Designing a minibinder for the ribonuclease P protein

The target is the protein component of ribonuclease P from Actinomycetes.

Target sequence: MLPRTARLHESTDFRRVTRAGVRAGRPTLVVHAVLGADPQSRVGFVVSKAVGGAVVRNRVKRRLRHLVAAELSRTGTADADVPRDVVVRALPASSTSPERLGDDLASAWSQAMHRSSPGRTRTSR

Starting binder: HNPYEDVTVEEFERYRREFVRFLRRRPRFSRLLALLSPDALNFLVSEAIFLGFGEVLGSPRKFERFLERVARESDFLRDVYRRFARQ

Computed backbone of the complex, before any changes:
Amino acid sequence: MLPRTARLHESTDFRRVTRAGVRAGRPTLVVHAVLGADPQSRVGFVVSKAVGGAVVRNRVKRRLRHLVAAELSRTGTADADVPRDVVVRALPASSTSPERLGDDLASAWSQAMHRSSPGRTRTSR
Amino acid sequence: HNPYEDVTVEEFERYRREFVRFLRRRPRFSRLLALLSPDALNFLVSEAIFLGFGEVLGSPRKFERFLERVARESDFLRDVYRRFARQ
Repeated sequence: MLPRTARLHESTDFRRVTRAGVRAGRPTLVVHAVLGADPQSRVGFVVSKAVGGAVVRNRVKRRLRHLVAAELSRTGTADADVPRDVVVRALPASSTSPERLGDDLASAWSQAMHRSSPGRTRTSR
Repeated sequence: HNPYEDVTVEEFERYRREFVRFLRRRPRFSRLLALLSPDALNFLVSEAIFLGFGEVLGSPRKFERFLERVARESDFLRDVYRRFARQ
């Protein structure tokens, strides 16, 4: 379960994260992440009507909430403890290949956290 | 409310047709099209819409910069991009 305080709500926050953040894409989704302004990481979800009808979109969003909640509960390293503002954007394949969502989210989330790490963005790579 | 959420299935299909038409106008881009799985094509169309469809497809050079950026950020496209860049 993803608590309300861990949710992005405002359209300006969605635009900020997706424009300024790092991106990690997979066939079913894209994860955007930027260093957060709040001590609690916040996550927003974007599921276009191109994914399917309302029932399908709600199912995809619900699955993504569960997957993100699992990722947030895995923190315990210094890198994972740094708060992020995150947007997860579902692509059309999220409904046609829903079995990929778990692996795609885990993989994209890990990459986005790595790329948005403070040491990563300040020094040469 | 994110404007990307408003793109319907029909609108997405129209964007995809226009994207494919753009690629088919040049031999090198047409060869790229042949390398794309349906999911990879849909991914690129989705990213083009999200980043600005008209800007991304505004010229061949703008499209190449878009493709390079997206491939750098999306590991599953790395091999396709490398094959495209070699041509």

All structures and binding changes here are predicted by a computational model, not measured.

Q: With tyrosine in place of the binder's Phe12 and threonine in place of Ser46, is the variant stronger or weaker than the starting design?

A: Weaker, by prediction. Tyr12 rests against the target's Ala50 and Pro92, as phenylalanine does, while Thr46, like serine, only grazes the target. A hydroxyl may suit that nonpolar patch poorly, but neither substitution is tested alone.

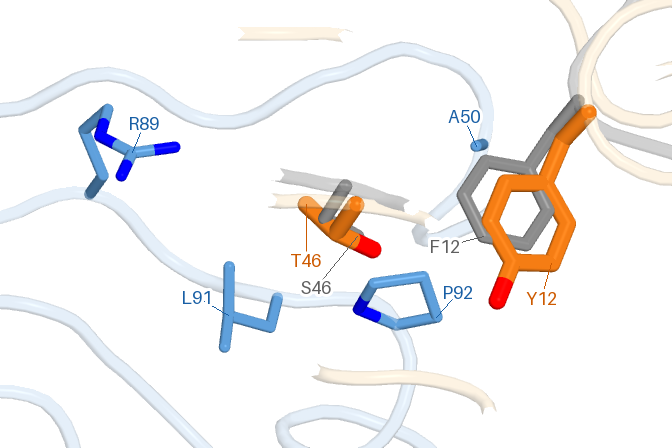
Tyrosine in place of Phe12 and threonine in place of Ser46 near the target's Ala50, Arg89, Leu91 and Pro92, with old side chains gray, new ones orange and target residues blue. Each close-up shows one of several predicted models, with close polar atoms joined by dashes; the text goes by what most predictions agree on, which may be fewer bonds.

Q: Do proline in place of Thr8, aspartate in place of Glu73 and leucine in place of Phe76 reduce the binder's hold?

A: Yes, the modelled hold is reduced. All three sit in loops, and position 8 stays peripheral. Asp73 trades a salt bridge with the target's Arg23 for one with Arg115. Leu76 keeps the target's Pro27 but loses Gly25 and Arg26, so the smaller side chain may be part of the cost.

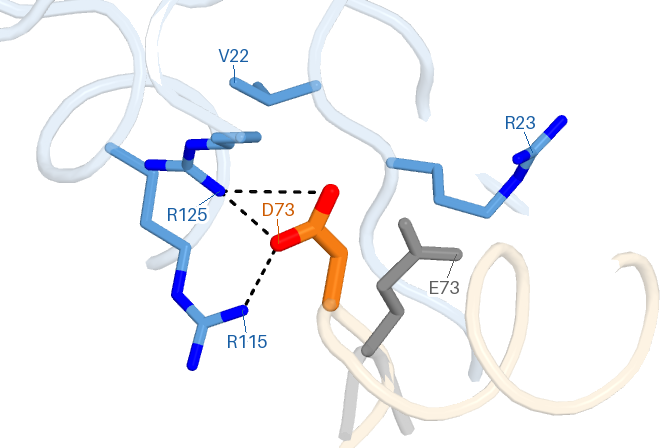
Aspartate in place of Glu73, with the target's Val22, Arg23, Arg115 and Arg125.

Q: What's the verdict on alanine in place of the binder's Leu33, with aspartate in place of Glu73?

A: Favourable: predicted binding improves, and this becomes the best design so far. Position 33, in helix 2, has no steady target contact either way. Asp73 again bridges to the target's Arg115, but now retains contact with Arg23 and the backbone hydrogen bond to Gly25. Its opposite fortunes in two rounds suggest that the accompanying substitutions matter.

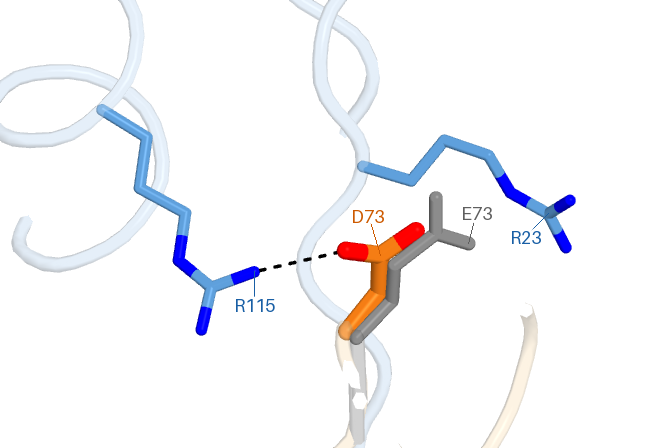
Aspartate in place of Glu73, with the target's Arg23 and Arg115.

Q: What does methionine in place of the binder's Ser74 do to binding?

A: It weakens predicted binding. Both residues lie against the target's Gly25, so the longer side chain finds no new partner. This loop position may prefer something small.

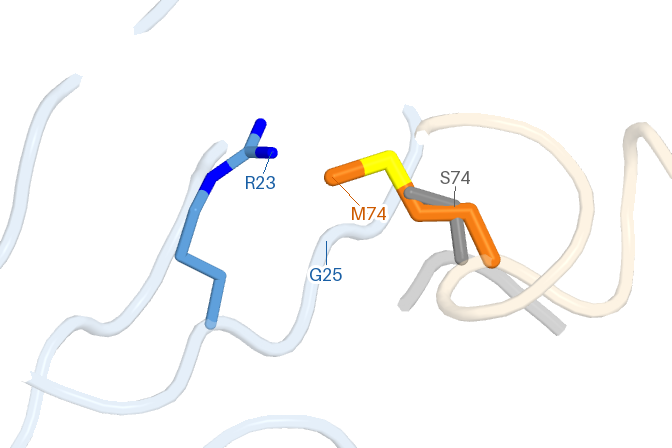
Methionine in place of Ser74, with the target's Arg23 and Gly25.

Q: Is a binder with leucine in place of Glu47, tyrosine in place of Arg72 and leucine in place of Asp73 stronger or weaker than the best design so far?

A: Far weaker in the model, which cannot place it reliably on the target, so its contacts are unknown. It removes the acids that pair with the target's Arg23 and Arg89 (Glu47) and Arg115 (Asp73), a plausible cause on so positive a surface.

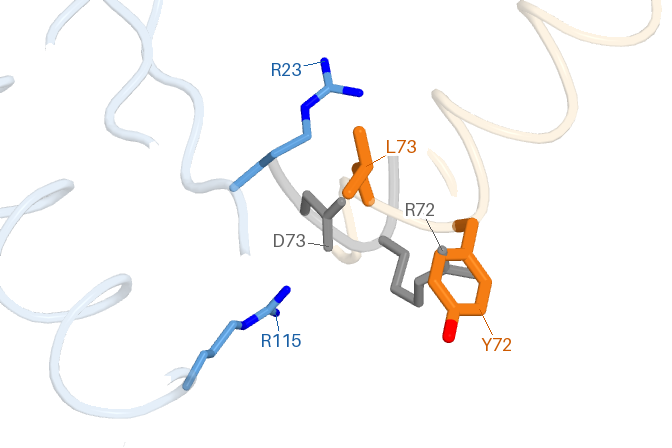
Leucine in place of Asp73 and tyrosine in place of Arg72, overlaid on the earlier design's pose beside the target's Arg23 and Arg115.

Q: Does isoleucine in place of Phe43 loosen the binder's hold?

A: No, the predicted hold becomes firmer, and the substitution is kept. In helix 3, the ring touches the target's Gly25, Arg26, Val30 and Leu91, whereas isoleucine meets Arg26 and Pro27. Among other shifts, the binder's Ser46 gains a hydrogen bond to the target's Arg89, and Arg69 gains one to the target's Arg19 backbone. The smaller residue perhaps lets the binder settle differently.

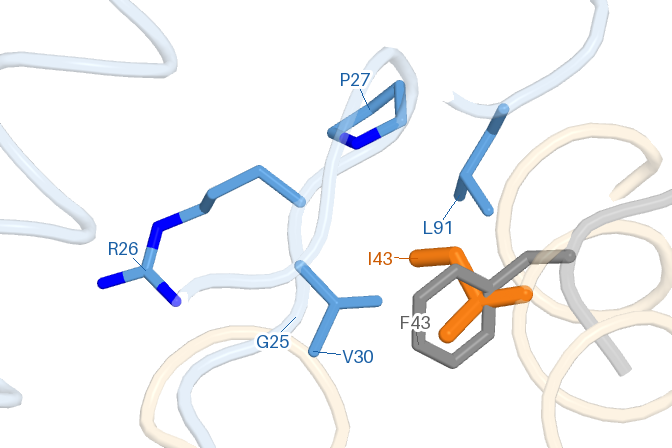
Isoleucine in place of Phe43, with the target's Gly25, Arg26, Pro27, Val30 and Leu91.

Q: What's the verdict on leucine in place of the binder's Glu47 alone?

A: Unfavourable, with much weaker predicted binding. Leucine touches the target's Arg23 but cannot replace the salt bridges to Arg23 and Arg89. This helix 3 position appears to need its negative charge, which could also account for the earlier result with Leu47.

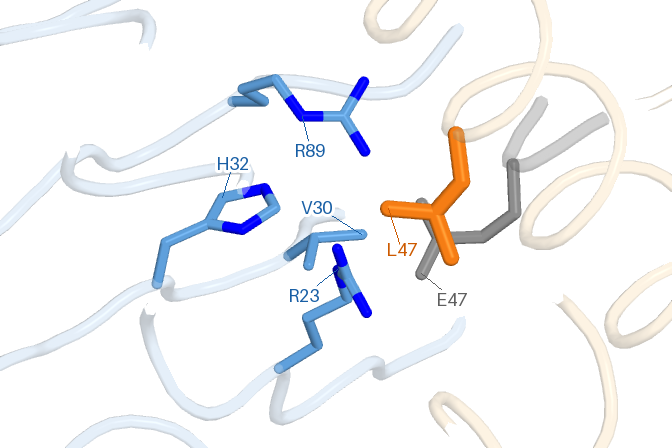
Leucine in place of Glu47, with the target's Arg23, Val30, His32 and Arg89.

Q: What do serine in place of the binder's Thr8, aspartate in place of Glu47 and aspartate in place of Val70 do to binding?

A: They weaken it in the model. Ser8 remains marginal, Asp47 preserves the bridges to the target's Arg23 and Arg89, and Asp70, in helix 4, adds one to Arg23. The contacts do not explain the loss, but extra charge pairing is evidently no guarantee of a gain.

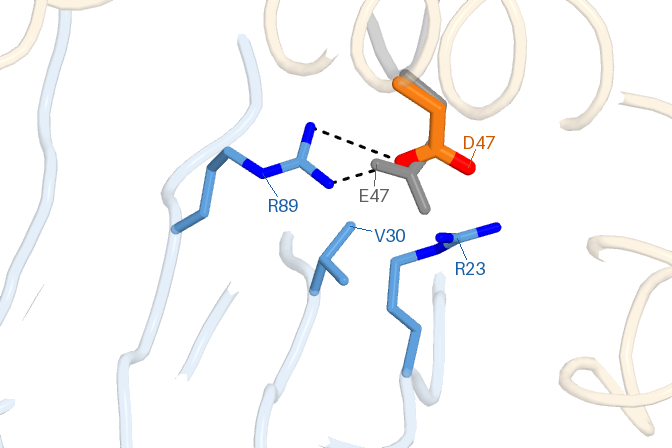
Aspartate in place of Glu47, with the target's Arg23, Val30 and Arg89.

Q: With leucine in place of Phe50, is the binder stronger or weaker than the best design so far?

A: Stronger, by prediction, and leucine is carried forward. It meets the target's Thr18 and Arg89 just as the ring does, while the binder's Glu47 now nestles against the target's Arg23. Less bulk on helix 3 may help that acid fit.

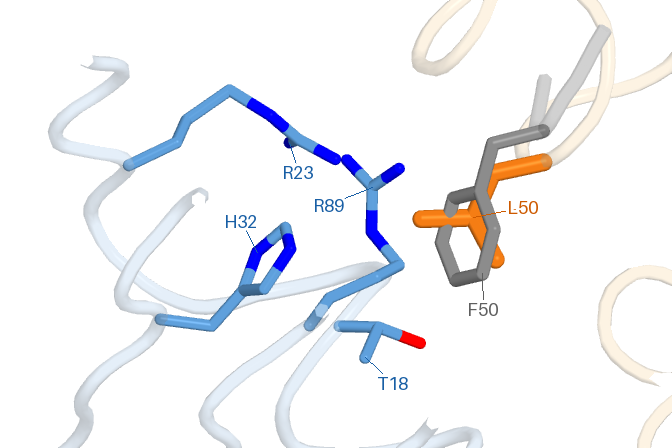
Leucine in place of Phe50, with the target's Thr18, Arg23, His32 and Arg89.

Q: Do tyrosine in place of His1, lysine in place of Arg69 and methionine in place of Phe76 reduce the binder's hold?

A: No, the modelled hold is about the same, and the best design so far stands. Lys69 and Met76 keep their predecessors' contacts. Tyr1 and the binder's Pro3 settle against the target's Ser11 and Phe14, while its Tyr4 and Glu5 lose contacts with the target's Val46, Ser48 and Arg89. These changes may cancel.

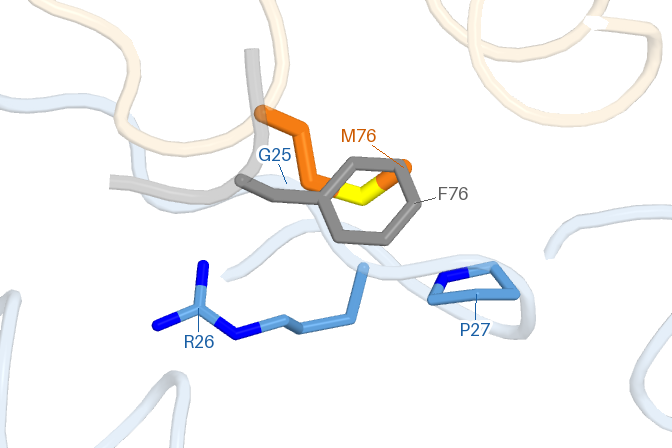
Methionine in place of Phe76, with the target's Gly25, Arg26 and Pro27.

Q: What's the verdict on glutamate in place of the binder's Phe12?

A: Unfavourable: computed binding weakens. This helix 1 residue keeps the target's Ala50 but loses Pro92. Although the target is rich in arginine, this patch is nonpolar and probably prefers a hydrophobic ring.

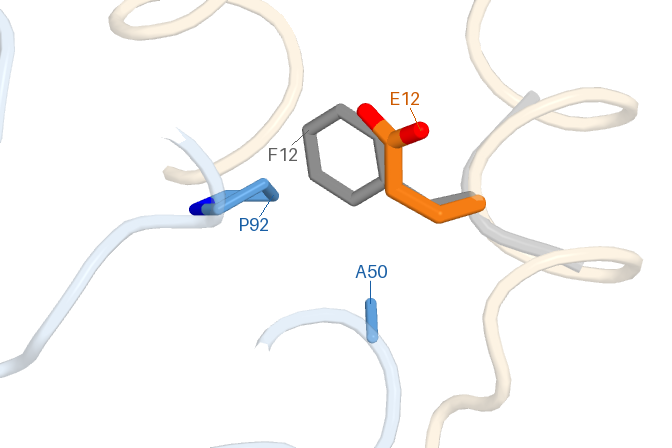
Glutamate in place of Phe12, with the target's Ala50 and Pro92.

Q: What does phenylalanine in place of the binder's Glu5 do to binding?

A: It weakens predicted binding. The ring still meets the target's Val46, but the backbone hydrogen bond to Lys49 disappears. Its bulk may disturb how the binder's N-terminal loop lies along the target.

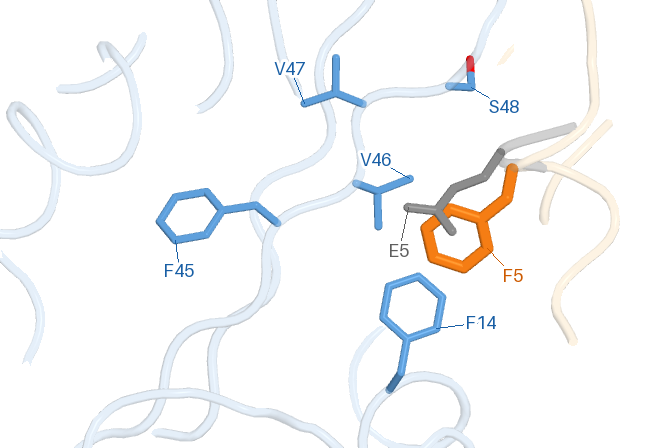
Phenylalanine in place of Glu5, with the target's Phe14 and Phe45 through Ser48.

Q: Is a binder with threonine in place of Asp6, lysine in place of Arg69 and leucine in place of Val70 stronger or weaker than the best design so far?

A: Far weaker, by prediction. The substituted positions keep their respective contacts with the target's Lys49, Arg19 and Arg23. Elsewhere, despite some gains, the binder's Phe76 comes away from the target's Arg26 and Pro27. That may contribute, though it cannot be traced to one substitution.

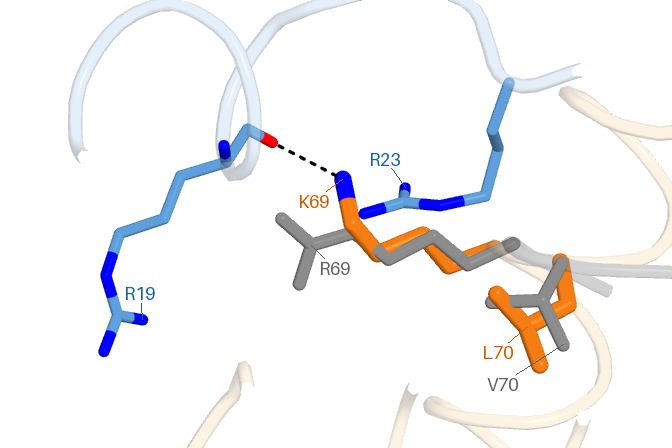
Lysine in place of Arg69 and leucine in place of Val70, with the target's Arg19 and Arg23.

Q: Do isoleucine in place of Asn2, alanine in place of Asn42 and glutamate in place of Asp75 loosen the binder's hold?

A: No, the predicted hold becomes firmer, and all three are kept. Ile2 sits against the target's hydrophobic Val46, which asparagine only brushes. The longer Glu75 reaches the target's Arg26 for a salt bridge while staying beside Gln111. Position 42 has no steady contact either way. Both new contacts could help, but their shares are unknown.

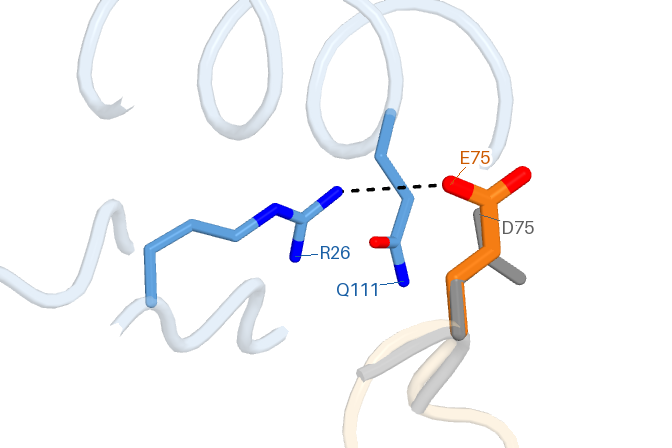
Glutamate in place of Asp75, with the target's Arg26 and Gln111.

Q: What's the verdict on tryptophan in place of the binder's Arg72?

A: Unfavourable, with weaker modelled binding. Arg72 has no steady partner at this stage, whereas tryptophan gains a backbone hydrogen bond to the target's Arg115 and leans on Arg122, Thr123 and Ser124. However, the binder's Glu75 loses its bridge to the target's Arg26. Touching the target's possibly flexible tail may be poor compensation.

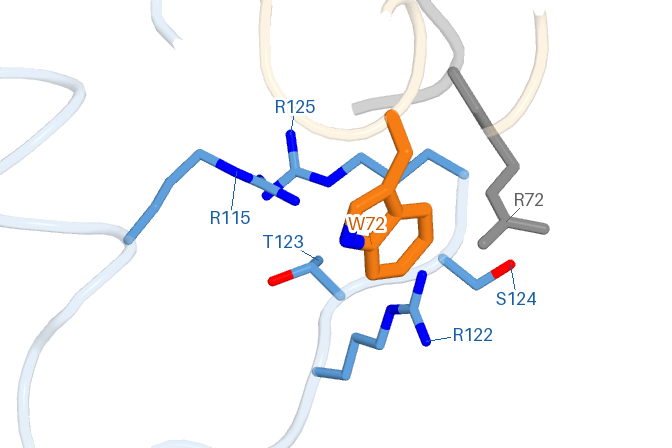
Tryptophan in place of Arg72, with the target's Arg115 and Arg122 through Arg125.

Q: What do isoleucine in place of the binder's Val7 and alanine in place of Ser46 do to binding?

A: They greatly weaken predicted binding. Ile7 preserves the backbone hydrogen bonds to the target's Lys49 and Ala50. Ala46 bonds to the target's Arg89 through its backbone but lacks serine's hydroxyl, a possible source of the loss.

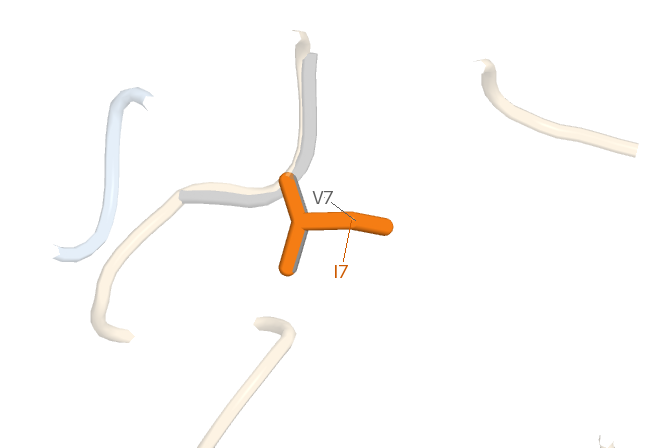
Isoleucine in place of Val7, with no target residue near enough to draw.

Q: With isoleucine in place of Val7 and tryptophan in place of Phe76, is the binder stronger or weaker than the best design so far?

A: Weaker, by prediction. Ile7 keeps its backbone bonds and Trp76 still covers the target's Arg26 and Pro27, so the contacts offer no explanation. Both variants with Ile7 lose ground, which casts suspicion on it without isolating it.

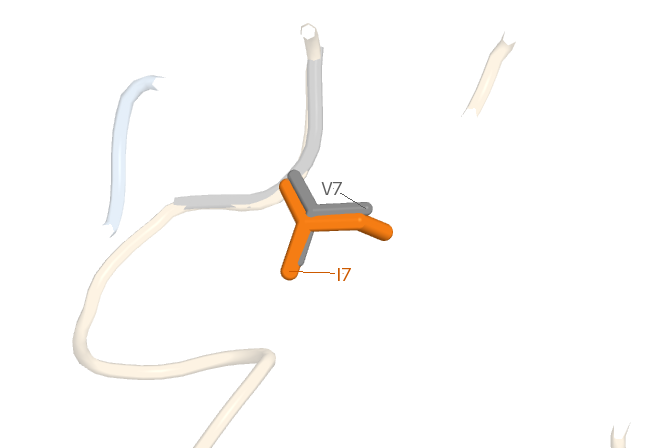
Isoleucine in place of Val7, with no target residue close enough to show.

Q: Does threonine in place of Val70 reduce the binder's hold?

A: Yes, the computed hold is reduced, although threonine makes fuller contact with the target's Arg23. The contacts leave this unexplained. Variants with aspartate or leucine here also fare worse, so valine's size and nonpolar character may both suit helix 4.

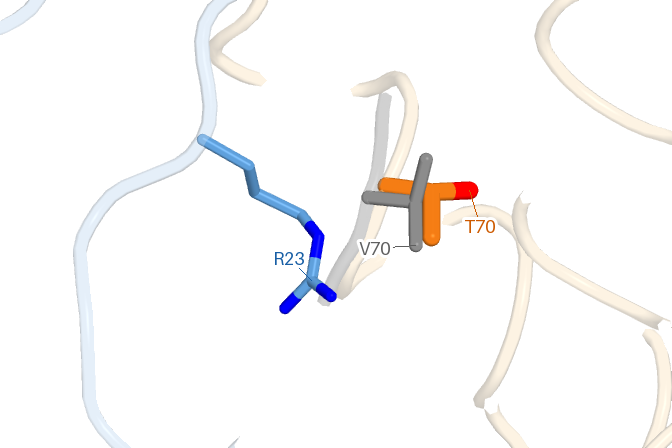
Threonine in place of Val70, with the target's Arg23.

The best design overall carries Ile2, Ala33, Ala42, Ile43, Leu50, Asp73 and Glu75. It is predicted to bind far better than the start, with a confidently modelled interface.

Final binder: HIPYEDVTVEEFERYRREFVRFLRRRPRFSRLAALLSPDALAILVSEAILLGFGEVLGSPRKFERFLERVARDSEFLRDVYRRFARQ

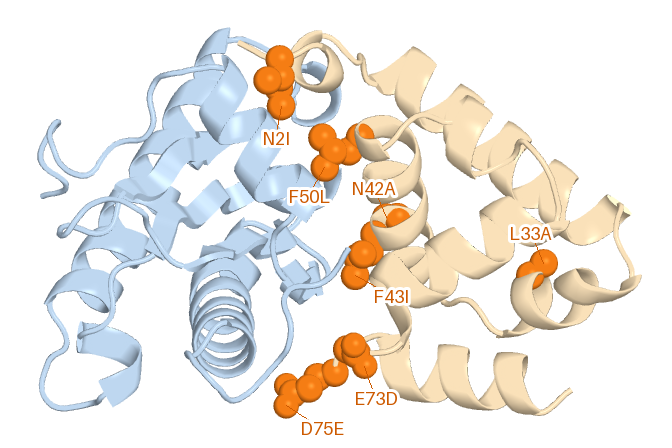
The whole final complex, with the target pale blue, the binder pale orange and side chains that differ from the start as orange spheres.

The predictions favour acids placed where they reach the target's arginines: above all the binder's Glu47 against Arg23 and Arg89, along with Asp39 against Arg100 and Glu75 against Arg26. On the binder's helix 3, they prefer medium-sized aliphatic residues to rings at positions 43 and 50, with Ser46 hydrogen bonding to the target's Arg89.

The favoured binder also supplies nonpolar cover, with Ile2 and Tyr4 on the target's Val46, Phe12 on Ala50 and Pro92, and Phe76 on Arg26 and Pro27. Its Glu5 and Val7 hold the target's Lys49 and Ala50 through backbone hydrogen bonds. The predictions argue against a hydrophobic residue at binder position 47, an acid at 12, replacing Val70, and added bulk at 5, 72 or 74, even where that brings new contacts.